Side-chain changes in a minibinder against a beta-lactamase

The surface covered by this binder lay on a beta-lactamase from Bacteroidota. It ran from a largely hydrophobic helix near the target's N-terminus, across a pair of strands and the turn between them, to a group of loops rich in histidines and acidic residues. The binder was a 64-residue protein of three helices. All structures and binding effects described here were inferred by computation, and none was measured.

Target sequence: MKHLPAYIAIFLFCISAKVFSQTTQTNDTVYQSDQLIITRLSKHSYVHTSYLYTNSFGKVPCNGMIVLNKNEAVVFDTPANDTSTKELINWLQLKEKSKIKAIVPTHFHEDCLGGLKAFHQYQAPSYANNLTITLAKAQQYTLPTNGFTGELMLTVGGEKIYIRFFGEGHTKDNVVAYFPTDQILFGGCLIKELDATKGFLGDANVKVWSATVESIKKSYPGLKIVIPGHGEPGNIALLDYTIRLFSKE

Starting binder sequence: GLAELYRSMDADERRQFEEYMRQFEDLFRRIAKAGGARRRKLLRQLPKLEDDFARFIFEAERKR

The two are predicted to dock like this:
């Protein structure tokens, strides 16, 4: 156990080289700054990526989803902080000329609701699982104002979005968002990118995680696009990977 | 720094921290042995492991 200081020093040296770090940029990137990237994935749906910063080690890329239709927007997970959230709101209002109908944090961790205060300053309605509100209150975070249990249906330009609790996994409160028009799922931190590790487990129920994701896969057989909470979007293979990752817990 | 944070961790957190250290060591060892396309694939995995570890560190720091 006392070997850790030397091991940490070697580790920090190797990591500080940062030779492999870079933002992902594609032909479909529609906004990019040092704090926020927005990439179009389908006709109405976009991934937004922002960053949490540690004191001791690097930064954490964090994803959310935007659905745009007929000058309306619904946002799933806030950007990580006030600055990146204001950039997202400005992009929606100024470039996309869209009314923010809802902001929906998908679980209580800071990477999902860290920008919630900025959305409230713009008077955007917020929605979350009732348990998310309870857990956020216990952490003294800004609270979503409209709670639901089980499932919430929202509209965006007349098209339906379903937000649903399928069970515990990454946390006890995690919900996912399904937009059938684009056949896209925002999985949040419940869904891992390909080749990811198990990640942070401090609030997790690893025993049921695979079963929760199996239920999602069963419910959405036509699913074309999946956005994980961190890292690269993909397709239904992200669900299969996540199921396998936790299958022996 | 990381050393101070590690000393403040509980037993479960320390086990997870040490598991990350083993995963980094294994990945570096595999990169050193590989060449060509396999090395490039392994090098692409390093940022993913770094991101996962950074999230773990963020959560550990927040509890303090």
């Amino acid at each position: 156990m006392k070997h850790l200081p030397a091991y940490i020093a070697i580790f920090l040296f190797c990591i500080s080289a940062k030779v492999f770090s870079q933002t992902t940029q594609t032909n479909d990137t529609v906004y990019q700054s040092d704090q926020l990237i927005i990439t179009r994935l389908s006709k109405h749906s976009y991934v937004h990526t922002s960053y949490l910063y540690t004191n001791s080690f690097g930064k954490v890329p964090c994803n959310g989803m935007i659905v745009l239709n007929k000058n309306e927007a619904v946002v799933f997970d806030t950007p990580a902080n006030d600055t990146s959230t204001k950039e997202l709101i400005n992009w929606l209002q100024l470039k996309e000329k869209s009314k923010i109908k809802a902001i929906v944090p998908t679980h209580f961790h800071e990477d999902c609701l860290g920008g919630l205060k900025a959305f409230h300053q713009y008077q955007a309605p917020s929605y979350a699982n009732n348990l998310t509100i309870t857990l956020a209150k216990a952490q003294q975070y800004t609270l979503p104002t409209n709670g639901f249990t089980g499932e919430l249906m929202l509209t965006v330009g007349g098209e339906k979005i379903y937000i649903r609790f399928f069970g515990e996994g990454h946390t006890k409160d995690n919900v996912v968002a399904y937009f059938p028009t684009d056949q896209i799922l925002f999985g949040g931190c419940l869904i891992k990118e390909l080749d990811a590790t198990k990640g942070f487990l401090g609030d997790a129920n690893v025993k049921v995680w695979s079963a929760t994701v199996e239920s999602i896969k069963k419910s959405y057989p036509g699913l074309k696009i999946v956005i994980p909470g961190h890292g690269e979007p993909g397709n239904i293979a992200l669900l299969d990977y996540t199921i396998r990752l936790f299958s022996k817990e | 720094g990381l050393a101070e944070l590690y000393r403040s961790m509980d037993a479960d957190e320390r086990r997870q921290f040490e598991e990350y250290m083993r995963q980094f060591e294994d990945l570096f060892r595999r990169i050193a042995k590989a060449g060509g396309a396999r090395r490039r694939k392994l090098l692409r995995q390093l940022p993913k492991l770094e991101d996962d570890f950074a999230r773990f560190i963020f959560e550990a720091e927040r509890k303090r």

At the start, binder residues L2 and Y6 in helix 1, with F17, M21 and F24 in helix 2, lay against the target's N-terminal segment. Helix 3 ran along the strands and loops, with its E50, F53, A54 and I57 gathered around target F57. Each step applied one or more mutations to the incumbent, meaning the best design so far, and was judged against it.

Step 1 was E25→Q, in helix 2. If this mutation was made, the binder was predicted to bind about equally well. The glutamate had only grazed target Y7, and the glutamine grazed target Y7, I8 and F11. Removing a charge at such a peripheral position apparently mattered little, and the starting design remained the incumbent.

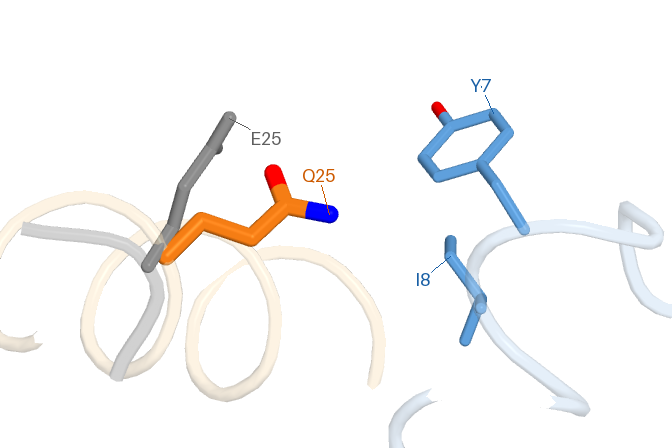
E25→Q beside target Y7 and I8, with the old side chain in gray, the new one in orange and target residues in blue. In every panel, a dashed line is a polar contact in that particular model; the text goes by what most predictions agree on, which may be fewer bonds.

Step 2 was R55→Q, in helix 3. The variant's modelled grip was not appreciably tighter or looser than before. Arginine had rested on target V60, hydrogen-bonded to target H109 and H230, and formed a salt bridge with target D111. Glutamine kept the V60 contact and both leaned on and bonded to H230, but lost the other links. Charged groups must shed water to pair up, a cost that may have cancelled much of the salt bridge's benefit. The mutation was not kept.

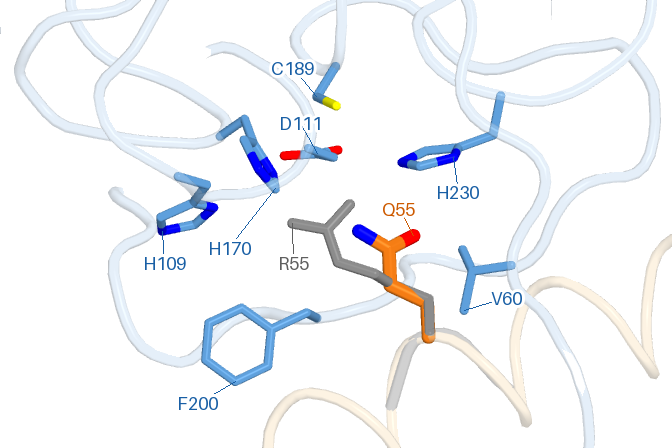
R55→Q among target V60, H109, D111 and H230.

Step 3 made Y20→F in helix 2, and the binder was computed to hold the target about as firmly. Tyrosine had brushed target T197, G199 and F200, while phenylalanine, the same ring without the hydroxyl, settled against G199. The hydroxyl seemed to contribute little in this design, and the incumbent stood.

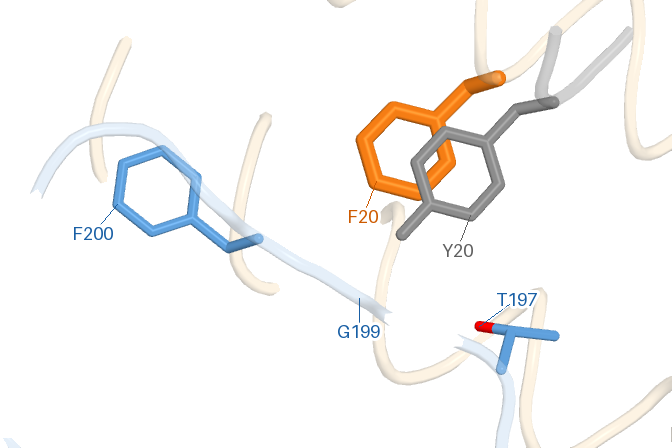
Y20→F near target T197, G199 and F200.

Step 4 was L43→V, in helix 3. One would expect this variant to bind about as tightly as the incumbent. Leucine had only just reached target F20, and the shorter valine made no lasting contact with the target. There was probably little to lose, and leucine stayed.

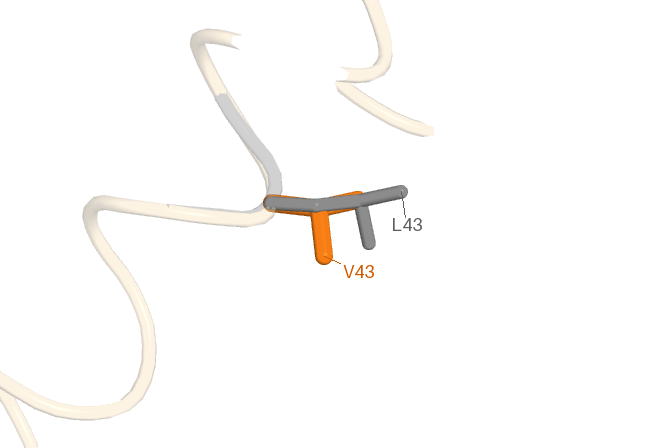
L43→V, with the old binder laid onto the new pose and no target residue near enough to draw.

Step 5 combined R14→L/A54→H, in helices 2 and 3. The sequence containing both was predicted to bind more loosely and was dropped. Binder R14 had skimmed target M1, while binder A54 had sat against target F57. The variant could not be placed reliably on the target, so its contacts were unknown. A histidine ring might crowd a space that suited a methyl group, but this step alone could not assign the loss to either mutation.

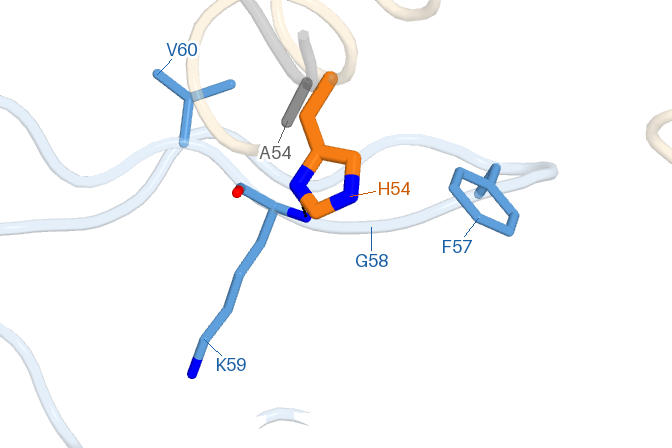
A54→H beside target F57, G58, K59 and V60.

Step 6 took R14→L alone, which was expected to leave the complex about as stable as before. In place of arginine's glancing contact with target M1, leucine lay against target K2. Binder R7 and M9 gained backbone hydrogen bonds to that lysine and binder L2 met target L4, while binder E50 lost its contact with target F57. These shifts did not displace the incumbent. They were informative nonetheless, because a tolerated R14→L pointed to A54→H as the likely cause of the previous loss.

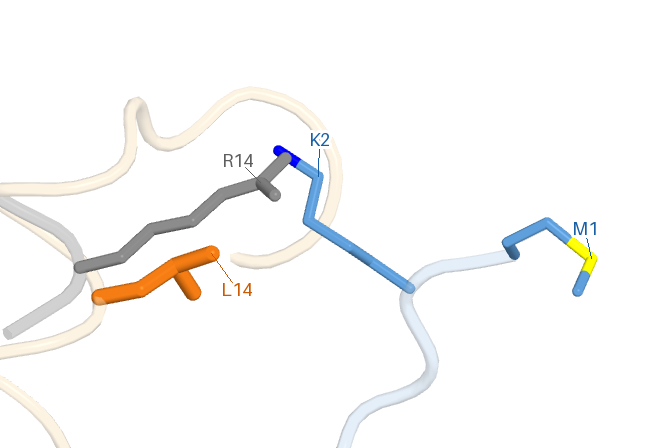
R14→L near target M1 and K2.

Step 7 was F17→Y, in helix 2. If this mutation was made, the binder was predicted to bind far worse. Phenylalanine had nestled against target L4 and I8, and the tyrosine variant gave no trustworthy bound arrangement. Its only addition was a hydroxyl, which is costly to bury among aliphatic side chains that offer no hydrogen-bond partner. That was a plausible reason for the loss, and F17 was retained.

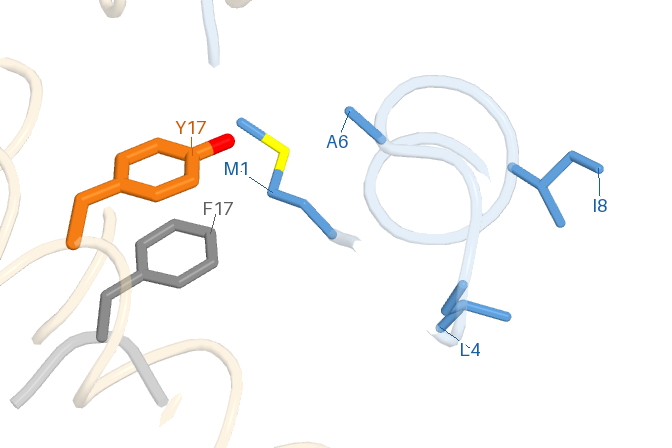
F17→Y among target M1, L4, A6 and I8.

Step 8 was K48→H, in helix 3. The variant's computed grip was much the same as before. Lysine had lain along target E193 and hydrogen-bonded to the backbone of target L194. Histidine preserved both interactions, added a hydrogen bond to E193, and touched target D195 and A196. Elsewhere, binder A3 met target L4, but binder F24 lost target I15. Gains and losses may have offset each other, and the incumbent was unchanged.

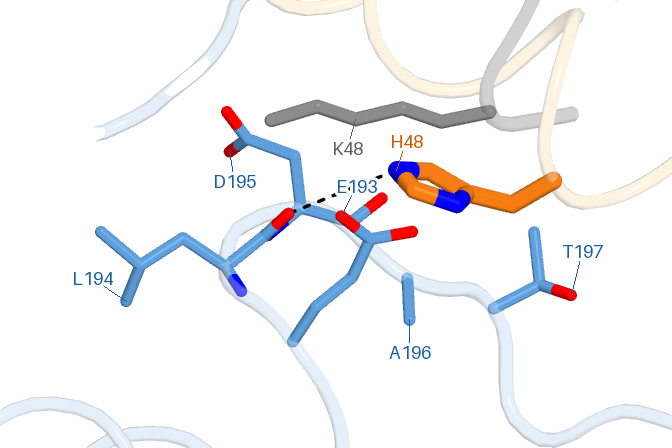
K48→H along the target loop from E193 to T197.

Step 9 made L49→P/F53→L, both in helix 3, and in the prediction the binder held the target less firmly. Binder L49 had been at the fringe of target T197, and binder F53 had pressed on target F57. No dependable model of the new complex emerged. Proline lacks the backbone hydrogen that a helix uses for bonding, and leucine offers a neighbouring ring less surface than phenylalanine does. Either or both could have been responsible, and neither was kept.

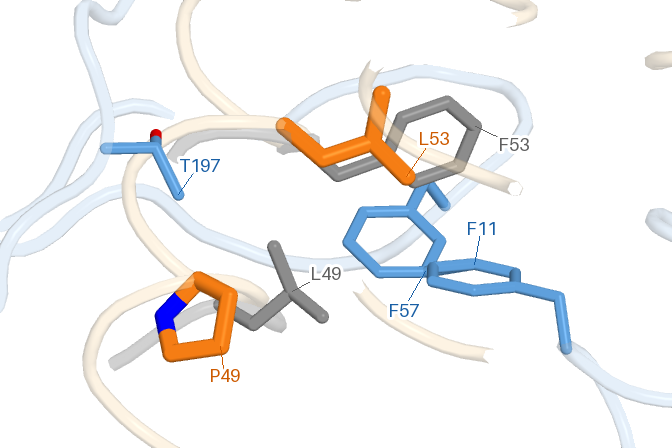
L49→P/F53→L with target F11, F57 and T197.

Step 10 was Y20→N, in helix 2. One would expect this variant to bind roughly as tightly as the incumbent. The small, polar asparagine gave up tyrosine's faint contacts with target T197, G199 and F200 and formed no stable ones of its own. Together with Y20→F, this suggested that neither hydroxyl nor ring mattered much in this background. Tyrosine stayed.

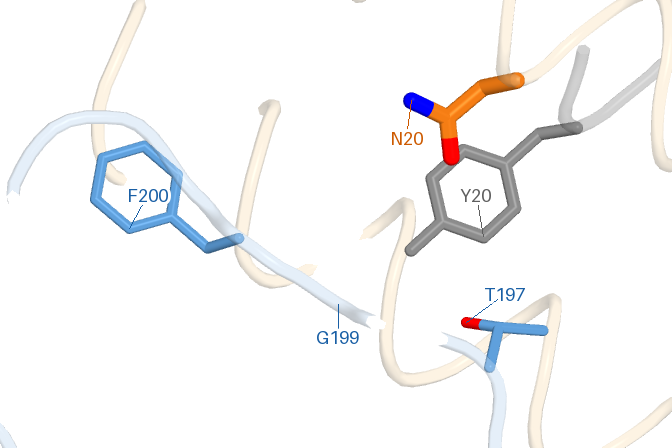
Y20→N near target T197, G199 and F200.

Step 11 was F58→W, in helix 3. The sequence containing it bound with essentially unchanged predicted tightness. Phenylalanine had rested on target L52 and E110, and tryptophan kept both while reaching target T54. The site appeared to have room for a larger ring without rewarding it, so the mutation was not carried forward.

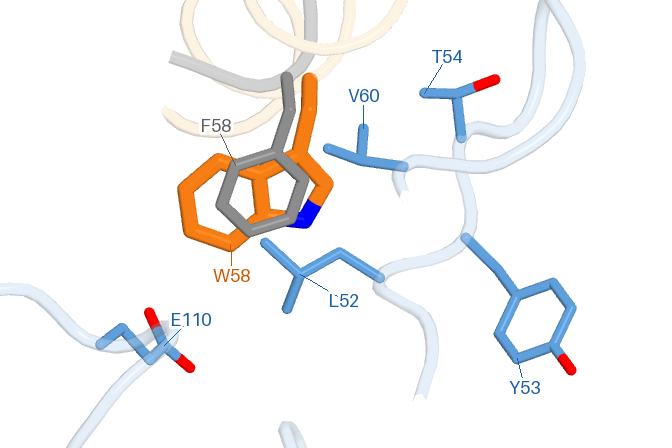
F58→W beside target L52, T54 and E110.

Step 12 was I57→W, in helix 3, which was expected to weaken the complex greatly. Isoleucine had fitted against target T54 and F57, whereas the variant's position on the target was left uncertain. The likeliest reading was that a broad, rigid indole could not fit this close to the target's turn, although one had been tolerated at the neighbouring binder position. Isoleucine was retained.

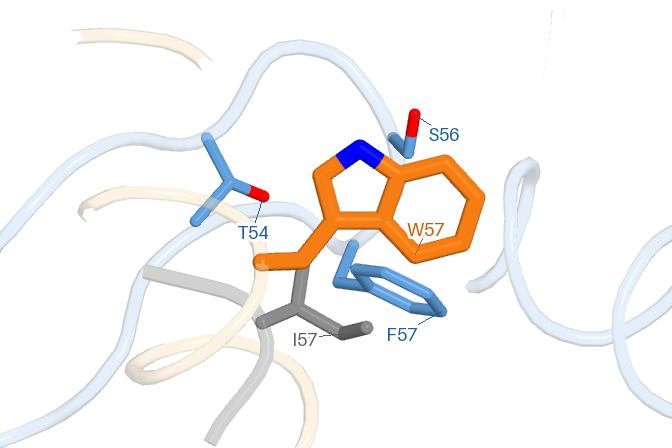
I57→W beside target T54, S56 and F57.

Step 13 combined R55→Y/E59→H, one turn apart on helix 3. If both mutations were made, the binder was predicted to bind far better, and this variant became the incumbent. Binder Y55 kept arginine's contact with target V60 but gave up its salt bridge and its hydrogen bonds to target H109 and H230. It instead fitted against target D111, H170, F200 and H230, and hydrogen-bonded to D111 and H170. Binder H59 kept glutamate's contact with target F200 and added target H109, while binder R62 lost a hydrogen bond to target Y141.

Rings with polar atoms can supply both broad contact and hydrogen bonds, which may have suited these histidine-rich loops better than the flexible arginine or glutamine at binder position 55. Removing a negative charge at position 59, near an acidic part of the target, may also have helped. Neither mutation was tried alone, so the gain belonged to the pair.

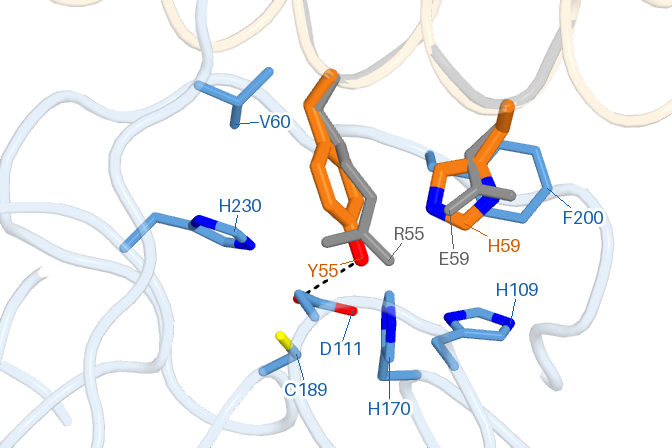
R55→Y/E59→H among target V60, H109, D111, H170, F200 and H230.

Step 14 was D52→E, in helix 3. The variant's modelled grip was about as tight as the new incumbent's. Aspartate had touched target T197 and hydrogen-bonded to both its backbone and its side chain. The longer glutamate lost those bonds, lay against target T197 and G199, and formed a salt bridge with target K192. This looked like an even exchange of polar interactions, and aspartate stayed.

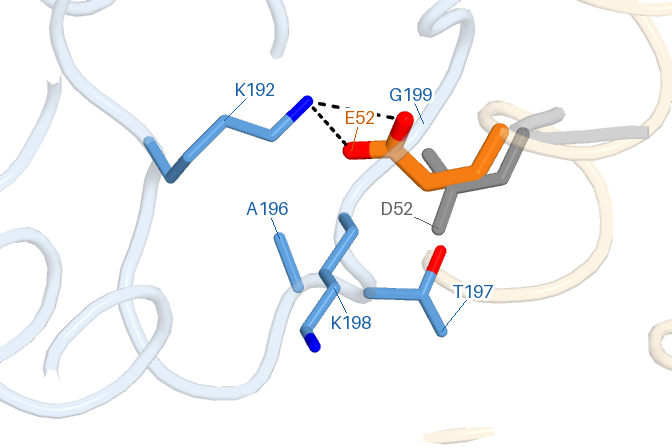
D52→E near target K192, T197 and G199.

Step 15 made Q45→L in helix 3, and the binder was computed to hold the target more firmly. Glutamine had made no persistent contact, whereas leucine rested against target D195. An aspartate is an unlikely partner for leucine, so the contact explained the result only in part. Leucine may have covered the nonpolar atoms of that loop residue, or steadied its own helix. The mutation joined R55→Y/E59→H in the incumbent.

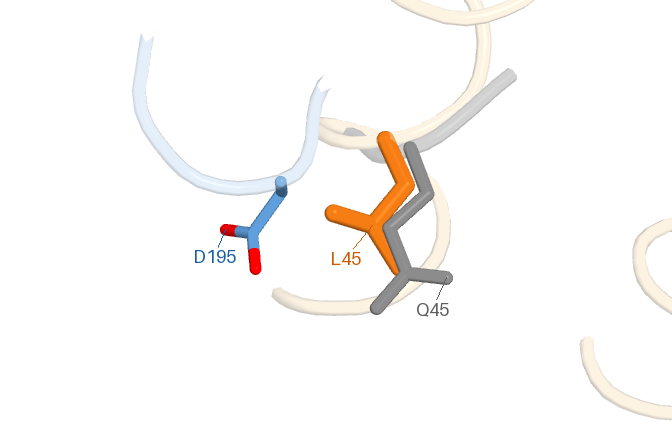
Q45→L beside target D195.

Step 16 was Q23→F, in helix 2. One would expect this variant to bind more tightly than the incumbent, which it replaced. Glutamine had scarcely reached target T197, while phenylalanine lay against it. Binder F17, F24 and L46 also gained contacts with target L12, I15 and F20, respectively, although binder M21 lost target Y7 and binder A54 lost target F57. The benefit may have come from the ring covering the threonine, from the wider resettling of hydrophobic side chains, or from both.

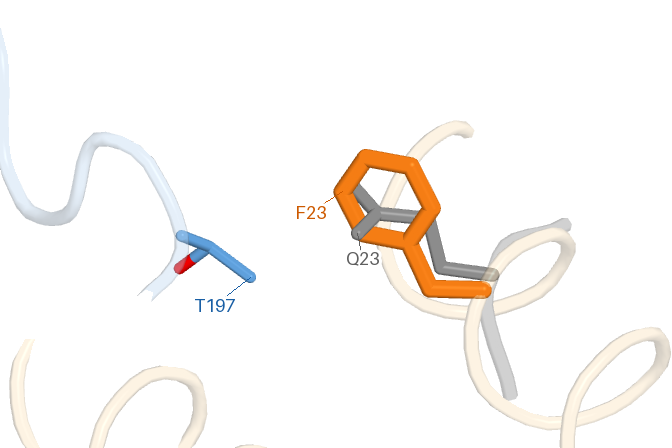
Q23→F beside target T197.

The best design overall carried Q23→F/Q45→L/R55→Y/E59→H. It was predicted to bind far better than the starting design, and its interface was modelled with confidence.

Final binder sequence: GLAELYRSMDADERRQFEEYMRFFEDLFRRIAKAGGARRRKLLRLLPKLEDDFAYFIFHAERKR

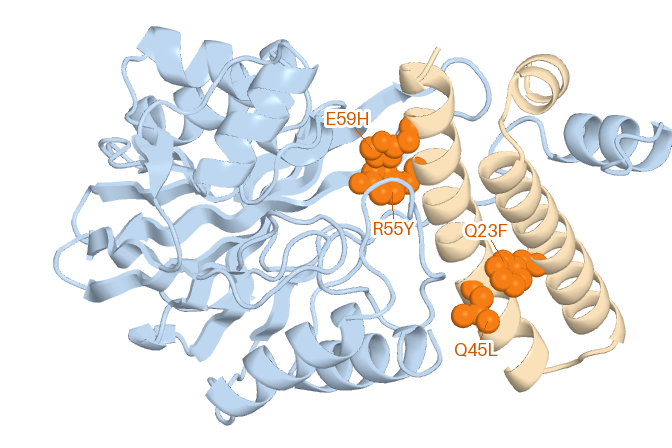
The whole final complex, with the target in pale blue, the binder in pale orange and the side chains of Q23→F/Q45→L/R55→Y/E59→H as orange spheres.

Taken together, the predictions favored polar rings facing the target's histidine-rich loops, with binder Y55 and H59 as a pair against target H109, D111, H170, F200 and H230. They favored hydrophobic side chains where glutamines had made little or no contact, namely binder F23 on target T197 and binder L45 on target D195. The best model covered the target's N-terminal helix with nonpolar binder residues L2, F17, M21, F24 and F28, and met target F57 with binder F53 and I57. Binder Q16, K48, D52 and E61 supplied hydrogen bonds to the backbone of target loops, though Q16 and E61 were never varied.

The predictions argued most strongly against a hydroxyl on the ring at binder position 17 and a bulky tryptophan at 57. Less directly, they favored keeping position 54 small and avoiding the combination of proline at 49 with leucine at 53. They were indifferent to the substitutions tried at binder positions 14, 20, 25, 43, 48, 52 and 58, several of which added contacts, so extra contacts alone were not enough to improve predicted binding to this target.